The starting design is an 80-residue helical minibinder that lays its fourth helix across the target, a YchJ-like middle NTF2-like domain-containing protein from Gammaproteobacteria, with support from its first helix.

Starting design: NRNRRLTPAEVQRVIAELLRLIEALRRGEISRREGERRLAEILEGLSPEAFLRRFESGFERLIARHKIEYALRLIERARQ

Target: MSQTCPCGTGLDYNDCCGRFLDQGAYPQRADLLMRSRFTAYVRRNRTYLIKTWHPDTCPALTENDLNGTEWLTLEVITHHSGLKKATVEFKAWYQTPQGAQCHHERSLFKKVKNRWVYLNPIAE

Structure prediction before any mutation:
């Protein structure tokens, strides 16, 4: 049985982010990359997160960094693409013992060797 | 207690402070020395590693660490 993709498109996982995480395709837009990265957090896919992170800004990501978070939903608010830079604004909701919390971010993405990667948060 | 876990409100405040510091650094509004001082104040004088152990959630710790690491890179590039 298929499952709905965690990224919030309403599509089955295998027809959505599963293309990127499991089937070898790569997101051709920054908003798709952002959605796939959220799904990678849900699935604790460290390798995919590192692969899609700009090498200059990638943290020393551990498996423990990915454990213990109960993800609820992703809301993509807006996105803008240029030729080599793109921004995505989103809210990612997760559960804590103190209730639901929101990570709200406007993220900068850049093309490196013709692939979008996550670079860093920005104010605007 | 500098060894206690941060409350959710404290986590949100730290993350907001880190973003404001990042903004000031990106805009060239503060020097390297001032950036270092403000980051040290946010971290309560702890190393990044020690401060991050106060985050209960792995994700909250990760986003804080990412912002701290980005702030450190911006500080390194800031004018003296």

All structures and outcomes here are computed, so each verdict comes from a modelled interface rather than an assay.

On binder helix 4, Phe59, Leu62 and Ile63 meet a largely aromatic target patch that includes Tyr41, Trp71, Tyr94 and His103. Further along, binder Arg65, Glu69 and Arg73 follow the target loop from Asp56 to Ala60, while binder Lys67 and Tyr70 rest on target Pro121 and Asn120. From helix 1, Pro8 reaches target Gln98 and Glu23 reaches target Ala123. Each design is compared with the parent sequence, the best one so far.

Carrying Glu69Leu, on helix 4, the design is predicted to bind about as well as the parent sequence, which stays. The glutamate rests on target Pro59, whereas the leucine finds no lasting partner. Binder His66 gains a contact with target Thr57 as binder Arg65 loses its hydrogen bond to the target's Ala60 backbone, changes that may offset one another.

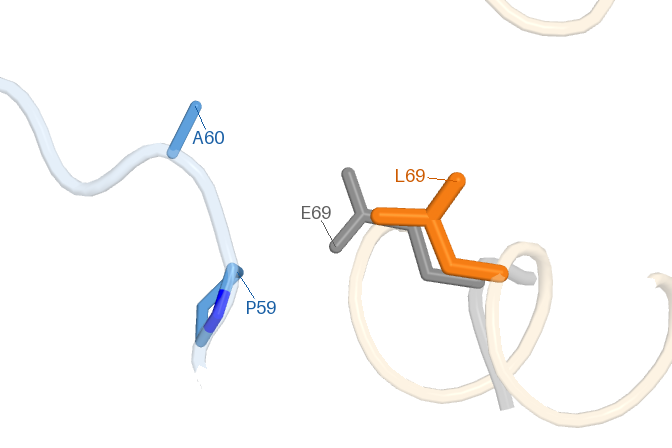
Glu69Leu beside target Pro59 and Ala60, with the old side chain gray, the new one orange and target residues blue. Here and below, any dashes link polar atoms that lie close in one sampled model; the discussion ignores those that don't recur across predictions.

For His66Ile/Tyr70Leu, both on helix 4, the computed verdict is beneficial, and the pair is carried forward. Binder His66 lies against target Trp53 and Tyr118; isoleucine keeps the tryptophan and exchanges the tyrosine for target Pro59. Binder Leu70 only grazes target Asn120, to which Tyr70 was hydrogen-bonded. An aliphatic side chain plausibly suits the tryptophan and proline rings, but this design cannot divide the credit between its edits.

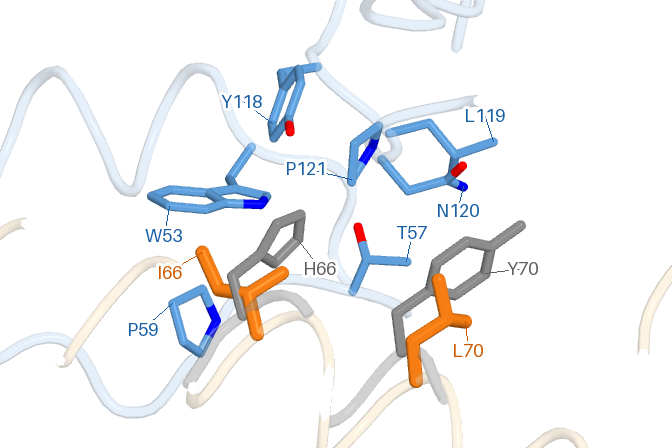
His66Ile/Tyr70Leu among target Trp53, Pro59, Tyr118 and Asn120.

The predicted effect of the reversal Leu70Tyr is weaker binding, so leucine stays. The restored tyrosine leans on target Asn120 without recovering its hydrogen bond. With binder Ile66 present, leucine is therefore preferred in its own right, perhaps because a bulky ring fits poorly here when its hydroxyl has no partner.

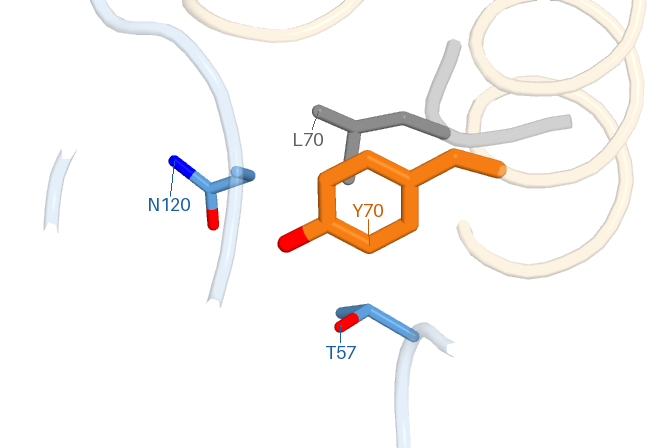
Leu70Tyr near target Thr57 and Asn120.

With Pro8Val/Arg73Glu, the design is expected to be a weaker binder than the parent sequence, and neither edit is kept. On helix 1, valine retains the proline's contact with target Gln98 and adds Gln101. On helix 4, glutamate forfeits the arginine's hydrogen bond to the backbone of target Asp56 and makes no stable contact. A carboxylate near that aspartate is a reasonable suspect, though the two edits are not separated here.

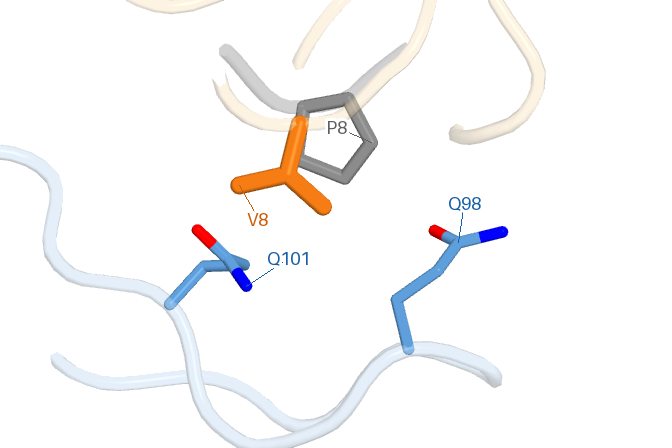
Pro8Val beside target Gln98 and Gln101.

The Lys67Arg design is computed to be strongly beneficial and becomes the parent sequence. Both side chains lie against target Pro121 from helix 4, but arginine also forms a salt bridge with Glu105 on a target strand. Since the charge is unchanged, the gain probably comes from geometry: the guanidinium group reaches further than lysine's amine and can offer a carboxylate two hydrogen bonds at once.

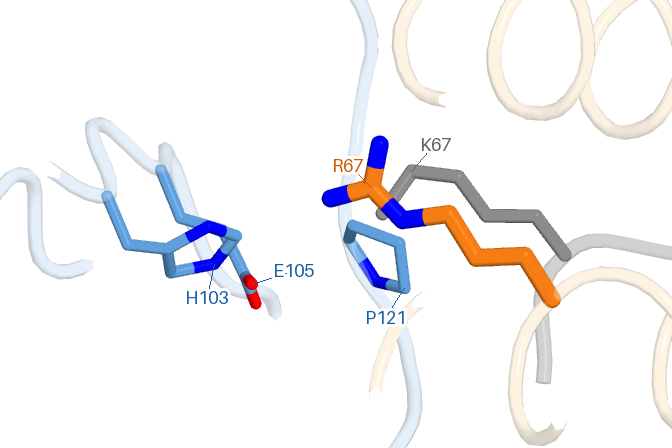
Lys67Arg with target His103, Glu105 and Pro121.

Leu19Ala/Glu60Gln leaves predicted binding neither stronger nor weaker and is set aside. On helix 1, Leu19 covers target Pro121, Ile122 and Ala123; alanine reaches only the proline, although binder Arg20 now meets target Ala123. On helix 4, glutamine preserves the glutamate's hydrogen bond to target Tyr94, suggesting that this bond needs no charge.

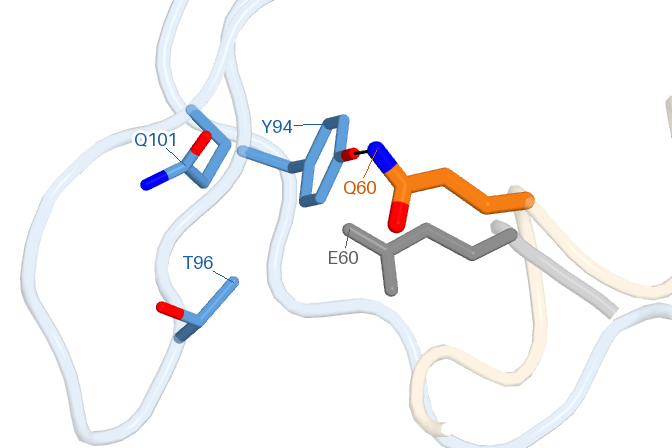
Glu60Gln near target Tyr94, Thr96 and Gln101.

Carrying Arg73Glu alone, the design is predicted to bind far more weakly than the parent sequence, which keeps its arginine. That side chain here donates a hydrogen bond to the backbone of target Cys58, while glutamate holds on to nothing. Binder Phe59 also loses a backbone hydrogen bond to target Thr69. A loop presenting backbone carbonyls and an aspartate would be expected to repel a negative charge.

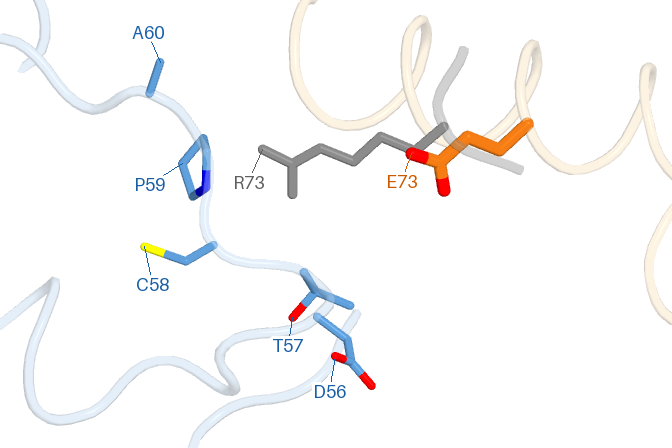
Arg73Glu alongside the target loop from Asp56 to Ala60.

For Leu62Pro/Arg73Gly, the modelled verdict is severely detrimental, and the pair is dropped. The binder sits in a different orientation, with Pro62 against target Trp71 where Leu62 met target Leu61 and Asp65. Glycine loses the arginine's bond to target Cys58. Proline and glycine both tend to destabilize helices, so either or both may unsettle helix 4.

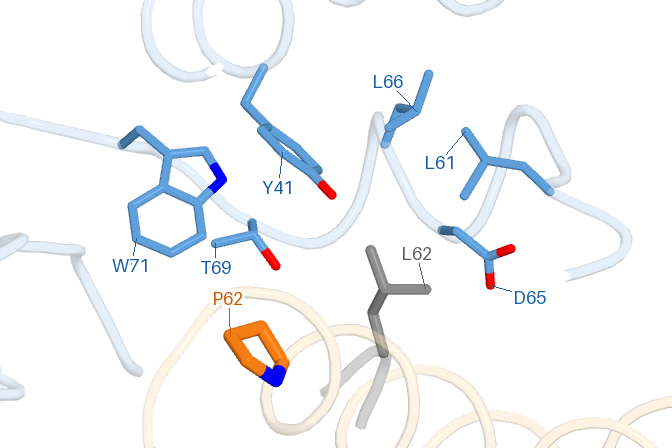
Leu62Pro among target Tyr41, Leu61, Asp65 and Trp71.

The expected effect of Phe59Ala, on helix 4, is stronger binding, and the edit joins the parent sequence. Phenylalanine touches target Thr69, Trp71, Tyr94 and His103, of which alanine keeps only Trp71 and Tyr94. Around it, however, binder Glu56 gains a hydrogen bond to target Gln98, binder Ser57 meets target Thr96, and binder Leu62 trades target Leu61 for Tyr41. The large ring may have kept its neighbours from settling, despite its own many contacts.

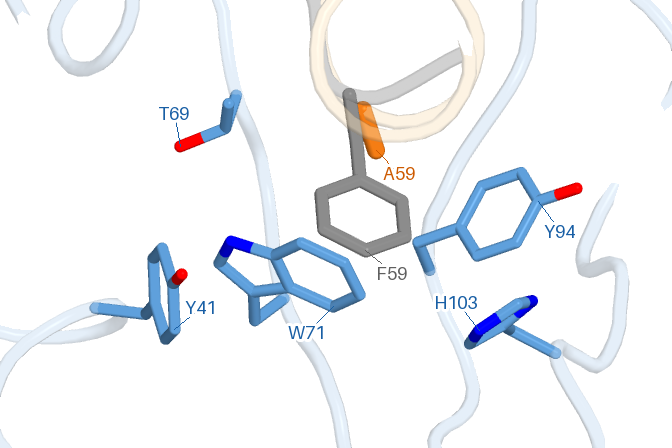
Phe59Ala with target Tyr41, Thr69, Trp71, Tyr94 and His103.

With Ser57Met, in the loop before helix 4, predicted binding is about level with the parent sequence, and serine stays. The side chain moves from target Thr96 to Gly68. Binder Arg77 gains a salt bridge with target Asp56, but binder Glu56 loses its bond to target Gln98, in what looks like an even exchange.

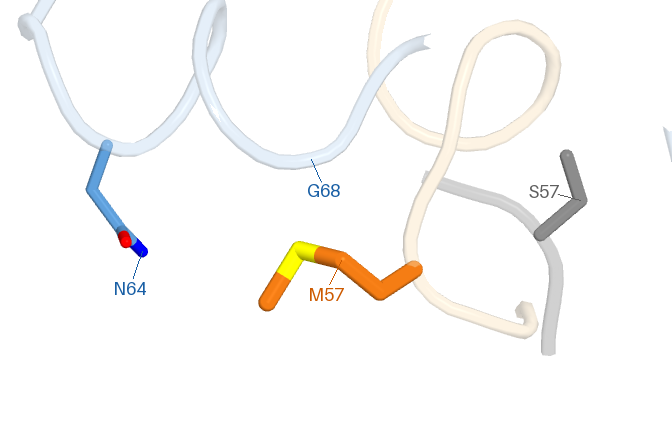
Ser57Met near target Asn64 and Gly68, with the old binder laid onto the new pose.

The Glu69Gln design is computed to be inconsequential and is not retained. Acid and amide alike rest on target Pro59 and hydrogen-bond to the backbone of target Ala60. Together with the earlier leucine, this suggests that the position has little need of a charge.

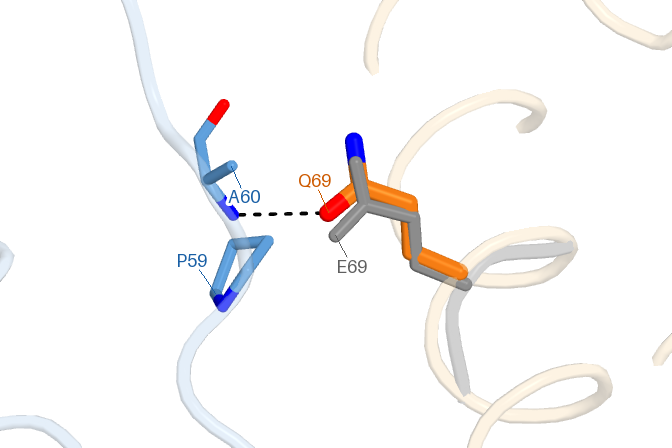
Glu69Gln beside target Pro59 and Ala60.

Glu23Ile/Arg27Asn, on helix 1, has little predicted effect on binding, so the parent sequence stands. Binder Glu23 touches target Ile122 and Ala123 and hydrogen-bonds to the latter's backbone, whereas isoleucine merely brushes Ile122. Asparagine gives up the arginine's faint contact with target Glu124. These partners lie at the end of the target chain, where mobility may make contacts worth little.

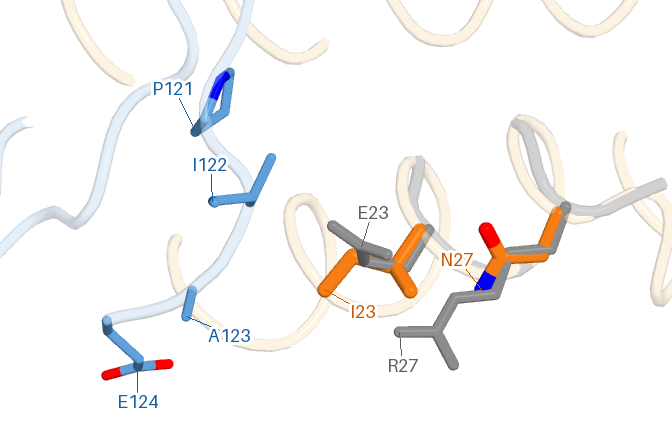
Glu23Ile/Arg27Asn along target Pro121 to Glu124.

Carrying Leu19Val, the design is expected to bind much like the parent sequence, which is retained. Valine is shorter than leucine but still spans target Pro121, Ile122 and Ala123, so this stretch seems to demand no exact fit.

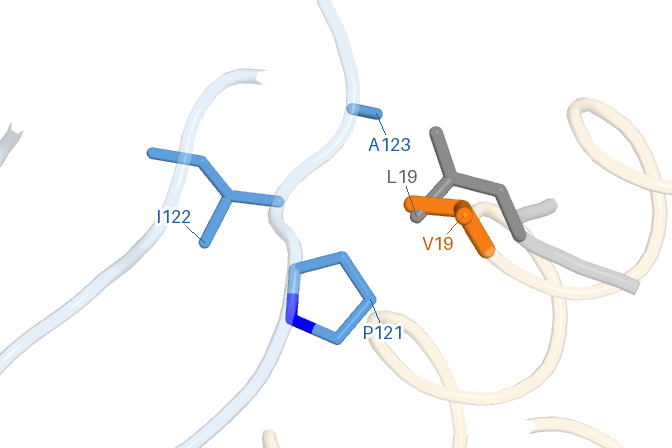
Leu19Val against target Pro121, Ile122 and Ala123.

For Leu62Ile, the computed verdict is neutral, and leucine remains. Isoleucine keeps target Tyr41, Asp65 and Thr69 and adds Leu61 and Leu66, while binder Gly58 forms a backbone hydrogen bond with target Gly68. Losses elsewhere, including the bond from binder Arg65 to target Ala60, may cancel these gains.

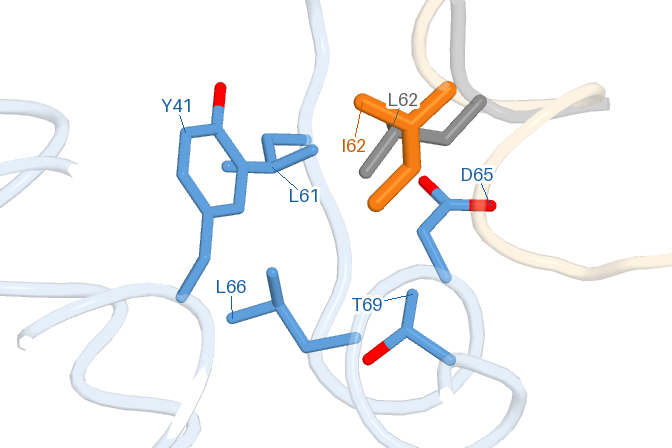
Leu62Ile among target Tyr41, Leu61, Asp65, Leu66 and Thr69.

Arg27Lys is predicted to make binding neither tighter nor looser and is passed over. The arginine only skims target Glu124, and lysine, despite its matching positive charge, makes no persistent contact. There is apparently little here to lose.

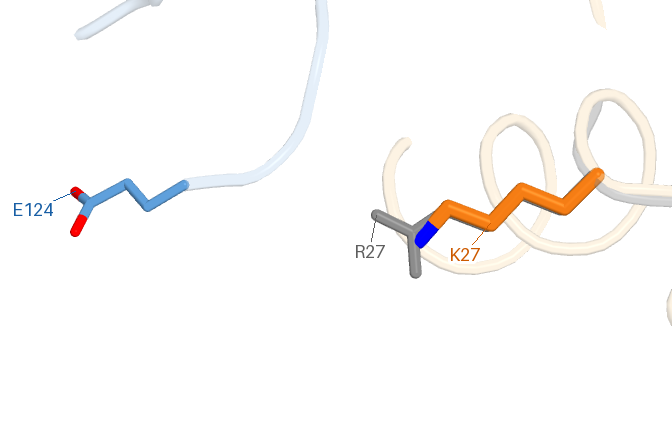
Arg27Lys near target Glu124.

With Arg27Met, modelled binding is about the same as for the parent sequence, which again stays. Methionine removes both the charge and the glancing contact with target Glu124, implying that attraction between the two residues contributes little.

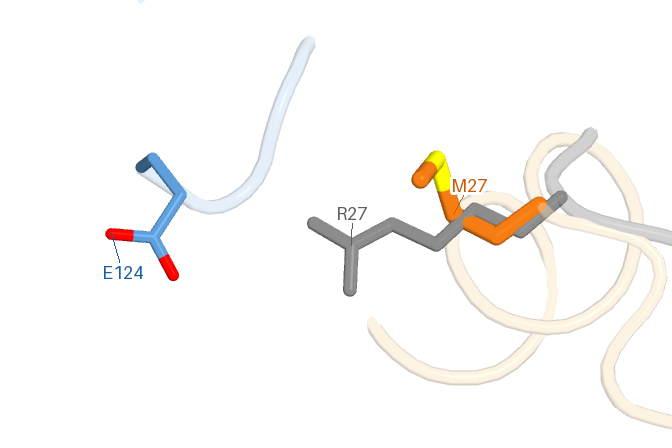
Arg27Met near target Glu124.

The computed verdict on Arg73Ala is inconsequential, and the edit is not adopted. In this parent sequence the arginine hydrogen-bonds to the backbones of target Pro55, Asp56 and Cys58, while alanine scarcely reaches Asp56. The contacts do not explain why that loss costs so little. It suggests that glutamate's earlier penalty owed more to negative charge than to missing bonds, although the parent sequence has changed since.

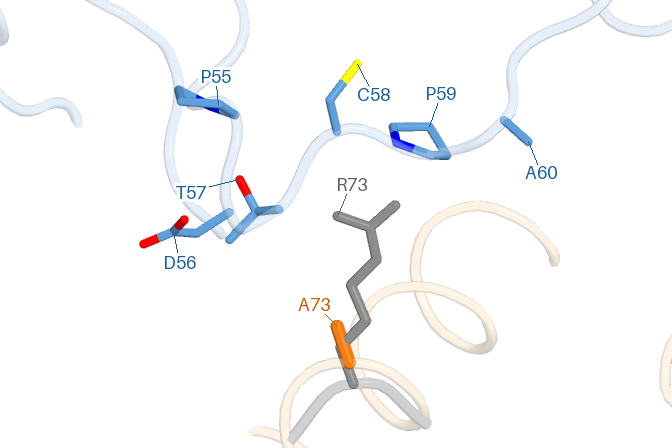
Arg73Ala alongside the target loop from Pro55 to Ala60.

Leu19Phe is expected to leave binding essentially unchanged, and leucine is kept. The ring covers the same target residues, Pro121, Ile122 and Ala123, while binder Arg67 loses its touch on that proline. Extra bulk appears to be tolerated here without being rewarded.

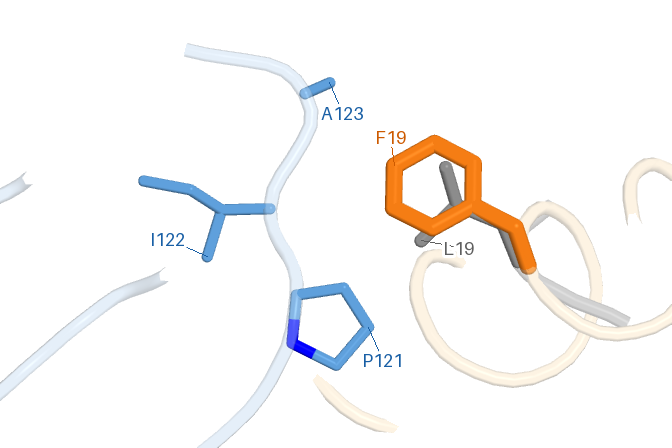
Leu19Phe against target Pro121, Ile122 and Ala123.

The best design overall is Phe59Ala/His66Ile/Lys67Arg/Tyr70Leu, which is predicted to bind far better than the start and has a confidently modelled interface.

Final design: NRNRRLTPAEVQRVIAELLRLIEALRRGEISRREGERRLAEILEGLSPEAFLRRFESGAERLIARIRIELALRLIERARQ

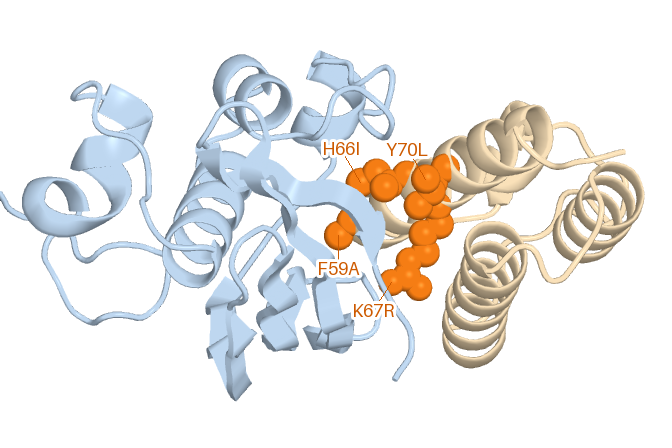
The whole final complex, with the target pale blue, the binder pale orange and the side chains that differ from the start as orange spheres.

The predictions favor a binder whose interface is carried by helix 4. They most clearly reward arginine at position 67, reaching target Glu105, followed by a small alanine at 59 against target Trp71 and Tyr94, and leucine rather than tyrosine at 70 beside target Asn120. Isoleucine at 66, on target Trp53, belongs to the favored combination, though its own share is unknown. Binder position 62 takes leucine or isoleucine, and positions 60 and 69 make their hydrogen bonds as either acid or amide. On helix 1, positions 19, 23 and 27 tolerate every replacement tried. The predictions advise against a negative charge at binder position 73, a return to the bulky ring at 59, and the helix-breaking combination of proline at 62 with glycine at 73.